# Designing a nanobody against an Oricola DUF1488 family protein

The target is a DUF1488 family protein from Oricola, or possibly one domain of it: MALKFLDDMSYFDHRRQQMRFVAHDGSKAVSFRIELDAFYSPGIEDSGGETDYLGAFYQNLDAIHAAAQAAYQKGGRSSYFLSNEDLRS

The starting binder is a nanobody, numbered sequentially along its chain: QVQLQESGGGLVQPGGSLRLSCAASGSISSLDVVGWYRQAPGKQREPVAISTARRPPAYAEPVKGRFTISRDNAQNKVYLQMNSLKPEDTAVYYCWLYESRRSSNSWGQGTQVTVSS

This is the structural model for those sequences.
């Protein structure tokens, strides 16, 4: 059940304060949402804008993809929500 | 691994414009994410503009309406058009590329932009 991530389709959902990203398991689409605080910790100099969130997302993408893959293997669903606990492992 | 080289920096008066260029040593795919970061003296490096091919670019609030990121995948180049420059824009500007195929980040060496009267 290996996911192929579509990194260019990732975006920040301002209403939910979450990043959204998608992957495919063959022809099956799998969607993910991840809490901002799972990958972003504001420094004393950060303004907390969308570019900061996107930057942090892409800088941590290996860990985010690993957490998404692990969650998918446990559940086999088509939609997932990831929290900071999913990345602490 | 792709290597990135910035150019186009320099000294400019407030209100002026500069166009930064970033040349990549390899192909830039339409699936890749490109961006520009900057580091002002005494500050941490911060993202200024980030673009994917499928969504409008994101800009840091201090530069919205003044800066425009663009890309020419055929020439393997990324650009930052900077208008209405302010002294606060003084920084070293870095080109950044996330290669989806390699799941890797690449950084340029930086180009200095100095805005002063």
């Amino acid at each position: 059940m290996a996911l192929k991530f579509l990194d260019d389709m990732s975006y920040f959902d301002h209403r939910r304060q979450q990043m959204r990203f998608v992957a495919h398991d063959g022809s099956k689409a799998v969607s993910f949402r991840i809490e901002l605080d799972a990958f972003y910790s504001p420094g004393i100099e950060d303004s907390g804008g969308e570019t900061d969130y996107l930057g942090a997302f892409y800088q941590n993408l290996d860990a985010i993809h690993a957490a998404a893959q692990a969650a998918y293997q446990k559940g086999g669903r088509s939609s997932y929500f990831l929290s900071n606990e999913d990345l602490r492992s | 691994q792709v290597q990135l080289q910035e150019s186009g920096g320099g000294l400019v008066q407030p209100g002026g414009s500069l166009r930064l260029s970033c040349a990549a040593s390899g192909s830039i795919s339409s699936l890749d994410v490109v961006g520009w970061y900057r580091q002002a003296p005494g500050k941490q490096r911060e993202p200024v503009a980030i673009s994917t091919a499928r969504r409008p670019p994101a800009y840091a609030e201090p530069v919205k309406g003044r800066f425009t990121i663009s890309r020419d995948n055929a020439q393997n180049k990324v650009y930052l058009q900077m208008n209405s420059l302010k002294p606060e824009d003084t920084a070293v500007y870095y080109c950044w590329l996330y290669e989806s195929r390699r799941s890797s980040n690449s950084w340029g060496q930086g180009t200095q932009v100095t805005v002063s009267s």

All structures and binding effects described here are computed, not measured.

1. Would I50L, T52G and S100G together strengthen the nanobody's predicted grip on the target? No, they weaken it greatly. In the starting design, our first incumbent, CDR2 residues I50 and T52 lie against target L54 and D8 respectively, while S100 in CDR3 grazes target D7. The variant has no reliable pose. Glycines remove side chains and free the backbone, which may unsettle both loops, but the substitutions cannot be judged separately.

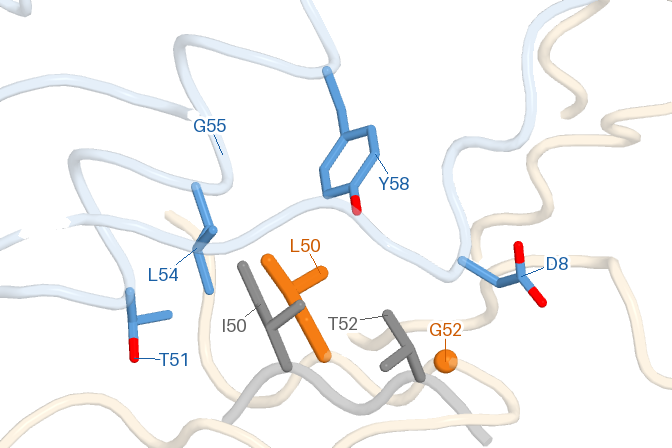
I50L and T52G near target D8, T51, L54, G55 and Y58, with old side chains in gray, new ones in orange and target residues in blue. Only one of the repeated predictions is pictured each time, with dashes for its possible hydrogen bonds; only those that persist from model to model count as bonds in the text.

2. Is predicted binding lower or higher after L31F and I50L? Lower. The incumbent's L31, in CDR1, only brushes target D8, and the model cannot place the variant with confidence. Leucine is as hydrophobic as isoleucine but branches differently, so it may fit less well against target L54. The bulky phenylalanine could equally be responsible.

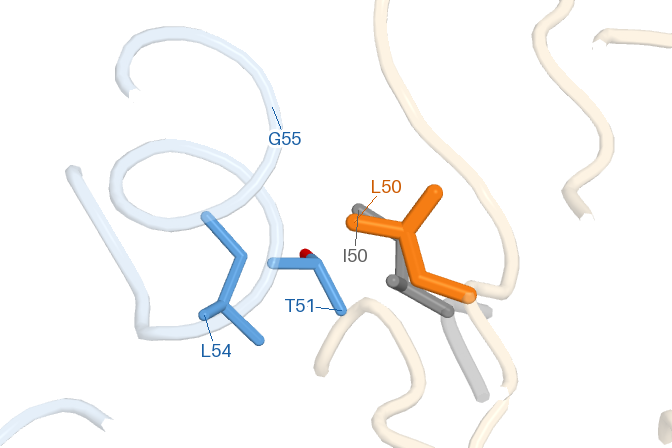
I50L beside target T51, L54 and G55.

3. Is binding predicted to be lost with I50P, T52K and Y98R? Yes, it declines steeply, and no dependable pose emerges. The incumbent's Y98, in CDR3, hydrogen bonds to target D7 and packs against D7, Y58 and L61. Arginine could complement the aspartate but would be a poor substitute for the ring against the other two. Proline may also distort the backbone at binder position 50, and lysine needs more room than threonine.

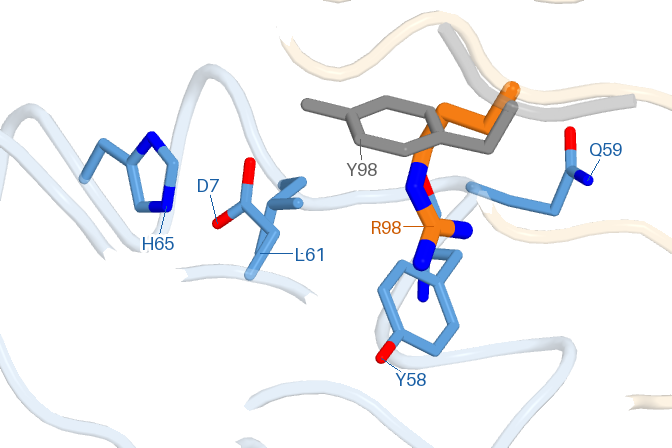
Y98R laid onto the incumbent's pose, with target D7, Y58, Q59, L61 and H65.

4. In the computational model, does S30D tighten or loosen the complex? Neither; the modelled complex is about as favorable as before. Serine and aspartate at this CDR1 position both make only glancing contact with target D8, probably too little for the added negative charge to matter. The starting design remains the incumbent.

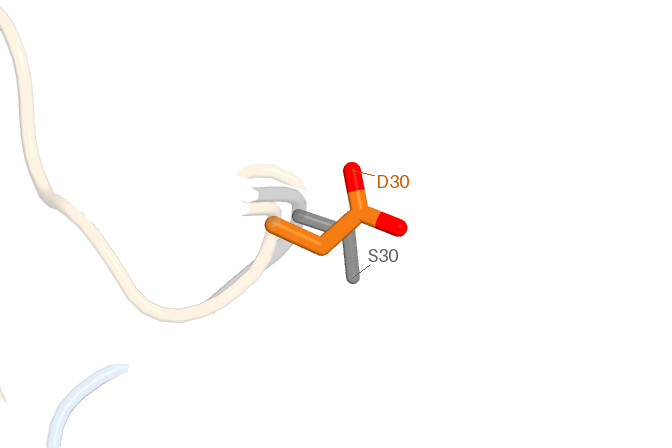
S30D, with no target residue close enough to be drawn.

5. Are A58H and Y98F likely to harm predicted binding? Yes, they are likely harmful, and the variant's pose is uncertain. Phenylalanine keeps the ring of binder Y98 but lacks the hydroxyl available for hydrogen bonding to target D7. Histidine adds bulk in CDR2 where the small A58 rests against target E50. Either change could account for the decline.

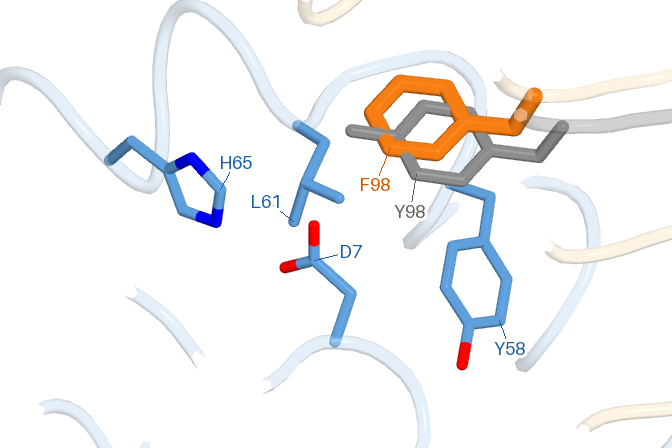
Y98F among target D7, Y58, L61 and H65.

6. Would L31V, R55N and W96M strengthen the modelled grip? No, they weaken it. In the incumbent, R55 in CDR2 lies against target Y11, W96 in CDR3 lies against target Y58, and L31 is peripheral. Asparagine shortens the reach of the first, and methionine gives up the broad aromatic face of the second. Lost packing is plausible, though there is no trustworthy pose to confirm it.

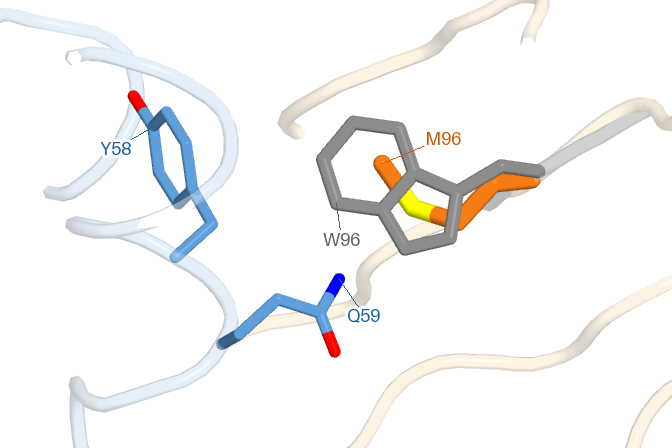
W96M superimposed on the incumbent's pose, beside target Y58 and Q59.

7. Is computed binding lower or higher after S30R, I50E and S100T? Much lower, with no convincing placement on the target. The two serines make only marginal contacts in the incumbent, so suspicion falls on I50E, which would put a carboxylate against the hydrophobic target L54. The variant does not isolate that effect.

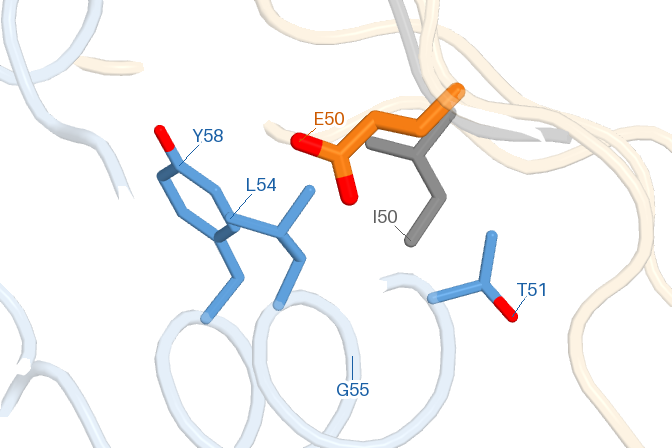
I50E laid onto the incumbent's pose, near target T51, L54, G55 and Y58.

8. Is binding expected to be lost with I50Q and Y59S? Yes, it falls sharply, and the pose is again unresolved. Glutamine offers target L54 a polar partner in place of isoleucine. Y59, in CDR2, hardly reaches target T51, although its ring may support the nanobody's own structure. Every replacement of I50 so far accompanies a decline, always alongside other substitutions.

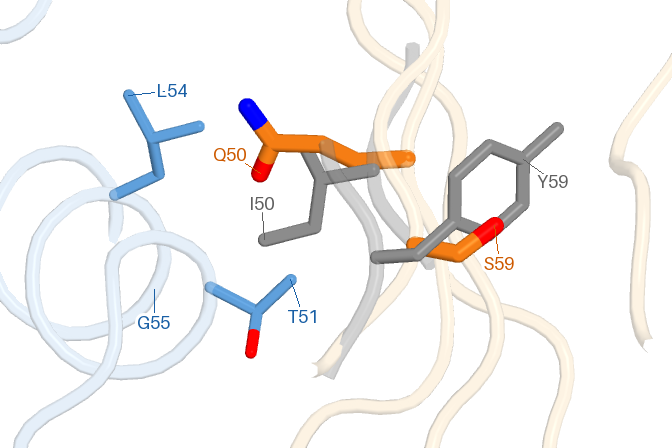
I50Q and Y59S placed on the incumbent's pose, with target T51, L54 and G55.

9. In the model, do L31S and R55Q tighten or loosen the complex? They tighten it, and this variant becomes the incumbent. S31 packs against target D8, which leucine only skimmed. Q55 keeps the contact with target Y11, adds packing against F12 and hydrogen bonds to the F12 backbone. An amide is well suited to pairing with exposed backbone on such a strand, though both substitutions may contribute. Elsewhere, binder Y37 gains a hydrogen bond to target Q59, binder W96 packs against that same residue, and binder T52 trades target D8 for target L54.

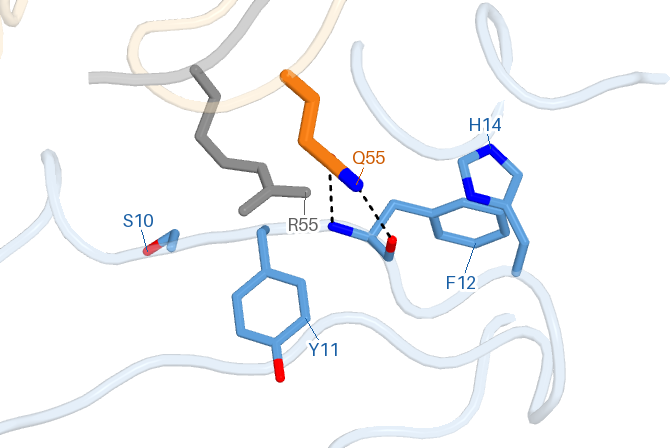
R55Q alongside target S10, Y11, F12 and H14.

10. Are S31H, R54L and S103Y likely to harm predicted binding? No, they are likely beneficial, and all are carried forward. H31 adds a hydrogen bond to its packing on target D8. In CDR2, binder R54 lay against target D8 and M9, whereas leucine meets M9 and Y11, fitting partners for a hydrophobic side chain. In CDR3, S103 only grazed target D7 and D62; tyrosine packs against F5, D7 and H65 and hydrogen bonds to the F5 backbone. Framework P47 gains a backbone hydrogen bond with target T51, while binder T52 and W96 lose their contacts with target L54 and Q59, respectively. The credit belongs to the combination.

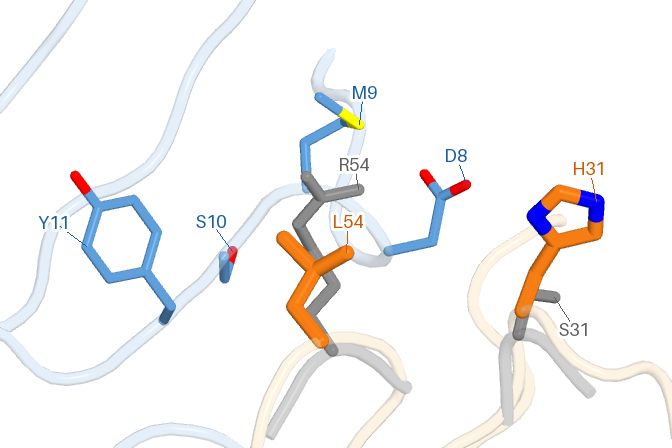
R54L and S31H with target D8, M9, S10 and Y11.

11. Would A53P strengthen the predicted grip? Yes, it strengthens binding, and this variant is the new incumbent. Alanine and proline both pack against target D8, so the direct contact explains little. Proline restricts the backbone and may hold CDR2 in a favorable shape. Binder T52 regains target L54 and binder S100 settles against target D8, although the backbone hydrogen bond between binder P47 and target T51 disappears.

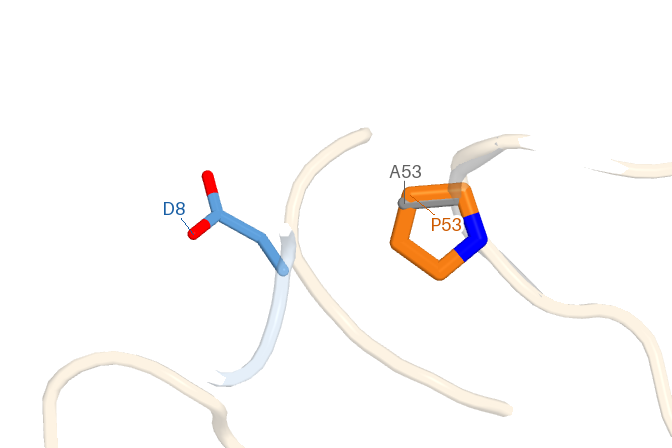
A53P next to target D8.

12. Is modelled binding lower or higher after S100I? Lower. Serine sits against target D7 and D8, while isoleucine keeps D7 and reaches target Y58 and L61. Further packing appears between binder H31 and target D7, binder L54 and target D8, and binder W96 and target Q59. However, H31 loses its hydrogen bond to target D8, and binder Y98 loses both its hydrogen bond and its packing with target D7. The larger side chain seems to disturb polar interactions worth more than the packing it brings.

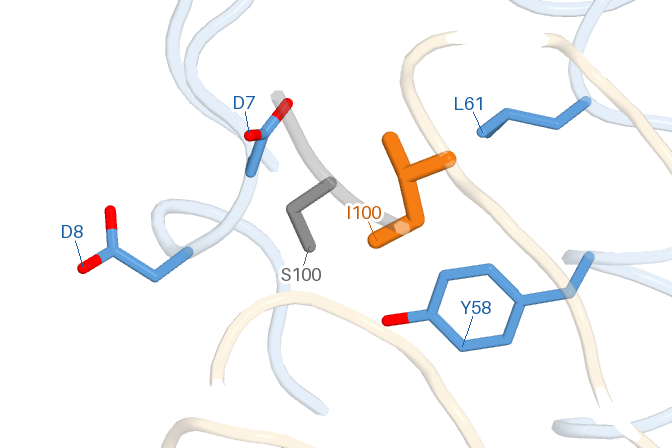
S100I among target D7, D8, Y58 and L61.

13. Is binding predicted to be lost with Y103F? Yes, it declines. Phenylalanine still lies against target D7 and H65, but both the packing on target F5 and the hydrogen bond to its backbone are gone. Since only a hydroxyl has been removed, this comparison points directly to that group's value, probably as a tether to the target's loop.

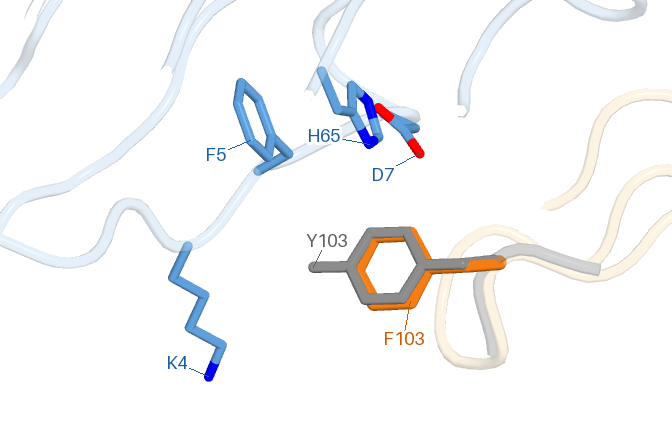
Y103F with target K4, F5, D7 and H65.

14. In the model, do H31N, Q55R and Y103G tighten or loosen the complex? They loosen it greatly. N31 still touches target D8 but makes no hydrogen bond. R55 keeps target Y11 while giving up F12 and its backbone. G103 has no lasting contact with the target, and binder S100 slips away from target D7 and D8. With all three CDRs losing interactions, the cost cannot be assigned to one substitution.

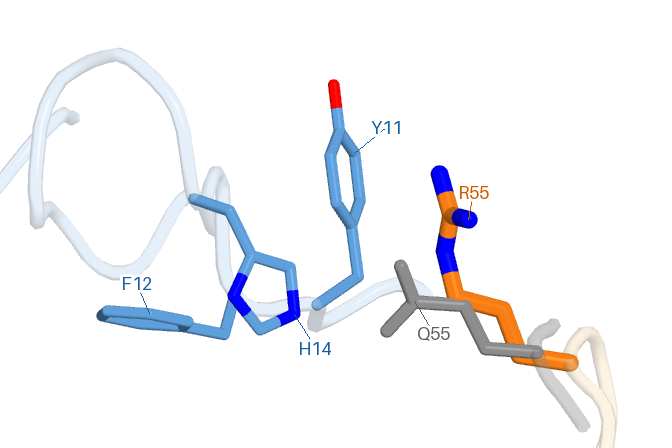
Q55R near target Y11, F12 and H14.

15. Are D32N, Q55Y and Y103S likely to harm predicted binding? Yes, they are likely very harmful. CDR1 position 32 makes no sustained contact before or after. Y55 packs against target Y11 but, like arginine, misses the packing and backbone hydrogen bond at F12. S103 keeps none of tyrosine's contacts with target F5, D7 and H65, presumably because it is too short. These two losses are the likeliest explanation.

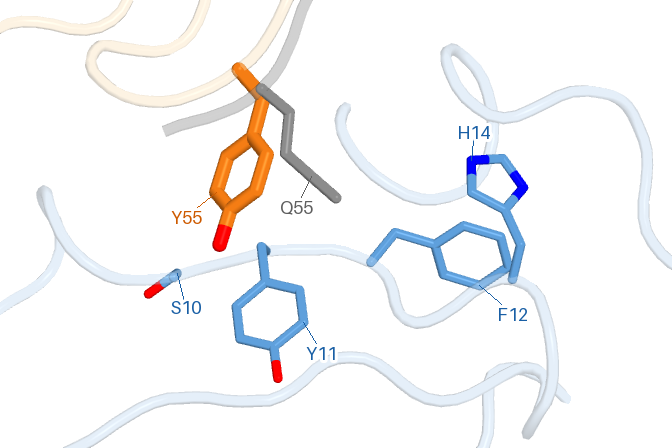
Q55Y beside target S10, Y11, F12 and H14.

16. Would I50T and S100R strengthen the computed grip? No, they weaken it greatly. The incumbent's I50 packs against target T51 and L54, and the smaller, more polar threonine keeps only L54. R100 leaves target D7, packs against L6 and D8, and forms a salt bridge with D8. Binder W96 and N105 also pick up target Q59. These gains do not rescue the variant, whose decline may reflect poorer packing at binder position 50, excess bulk at 100, or both.

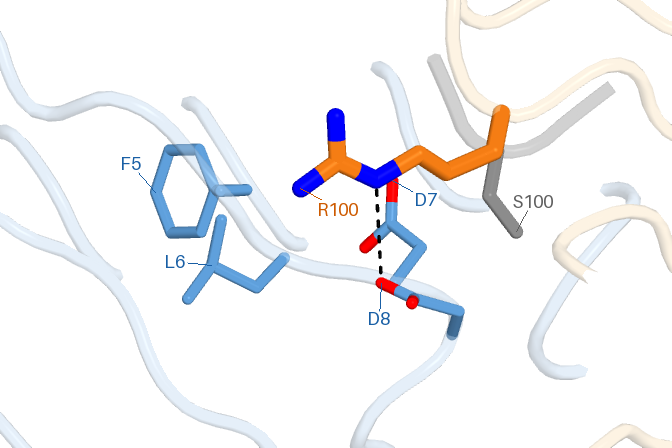
S100R with target F5, L6, D7 and D8.

The best design overall is variant 11, which differs from the start by L31H, A53P, R54L, R55Q and S103Y. It has a confidently modelled interface and is predicted to bind far better than the starting nanobody.

Its sequence is: QVQLQESGGGLVQPGGSLRLSCAASGSISSHDVVGWYRQAPGKQREPVAISTPLQPPAYAEPVKGRFTISRDNAQNKVYLQMNSLKPEDTAVYYCWLYESRRYSNSWGQGTQVTVSS

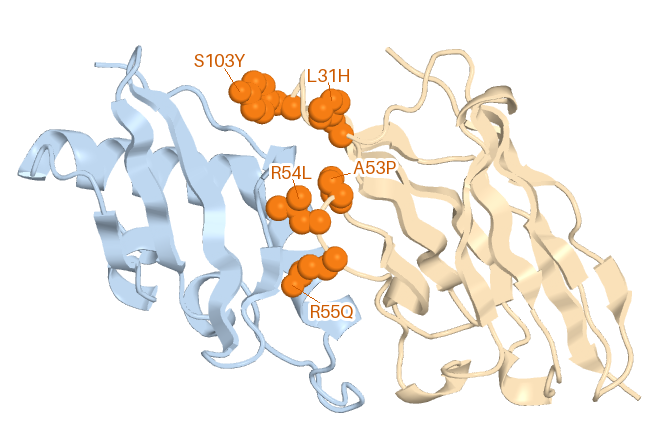
The final complex, with the target in pale blue, the binder in pale orange and side chains that differ from the start as orange spheres.

What does this target want from a binder? The predictions favor hydrophobic and aromatic packing on the helical surface around target T51, L54, Y58 and L61, supplied by binder V33, P47, I50, T52, W96 and Y98, with the small A58 beside target E50. Every variant that replaces I50 or Y98 fares worse, although neither is changed alone.

Around that surface, they favor well-placed hydrogen bonds: binder H31 to target D8, Y98 to target D7, Q55 to the target F12 backbone, and Y103 to the target F5 backbone. In CDR2, leucine at 54 suits target M9 and Y11, and proline is preferred to alanine at 53. Single substitutions give the clearest support to P53, the hydroxyl of Y103 and the small serine at 100.

The predictions argue against bulk at binder position 100, against shrinking Y103 or removing its hydroxyl, and, less directly, against replacing I50 or Q55. Extra packing, or even a salt bridge to the target's aspartates, is not enough for better predicted binding when established interactions are given up.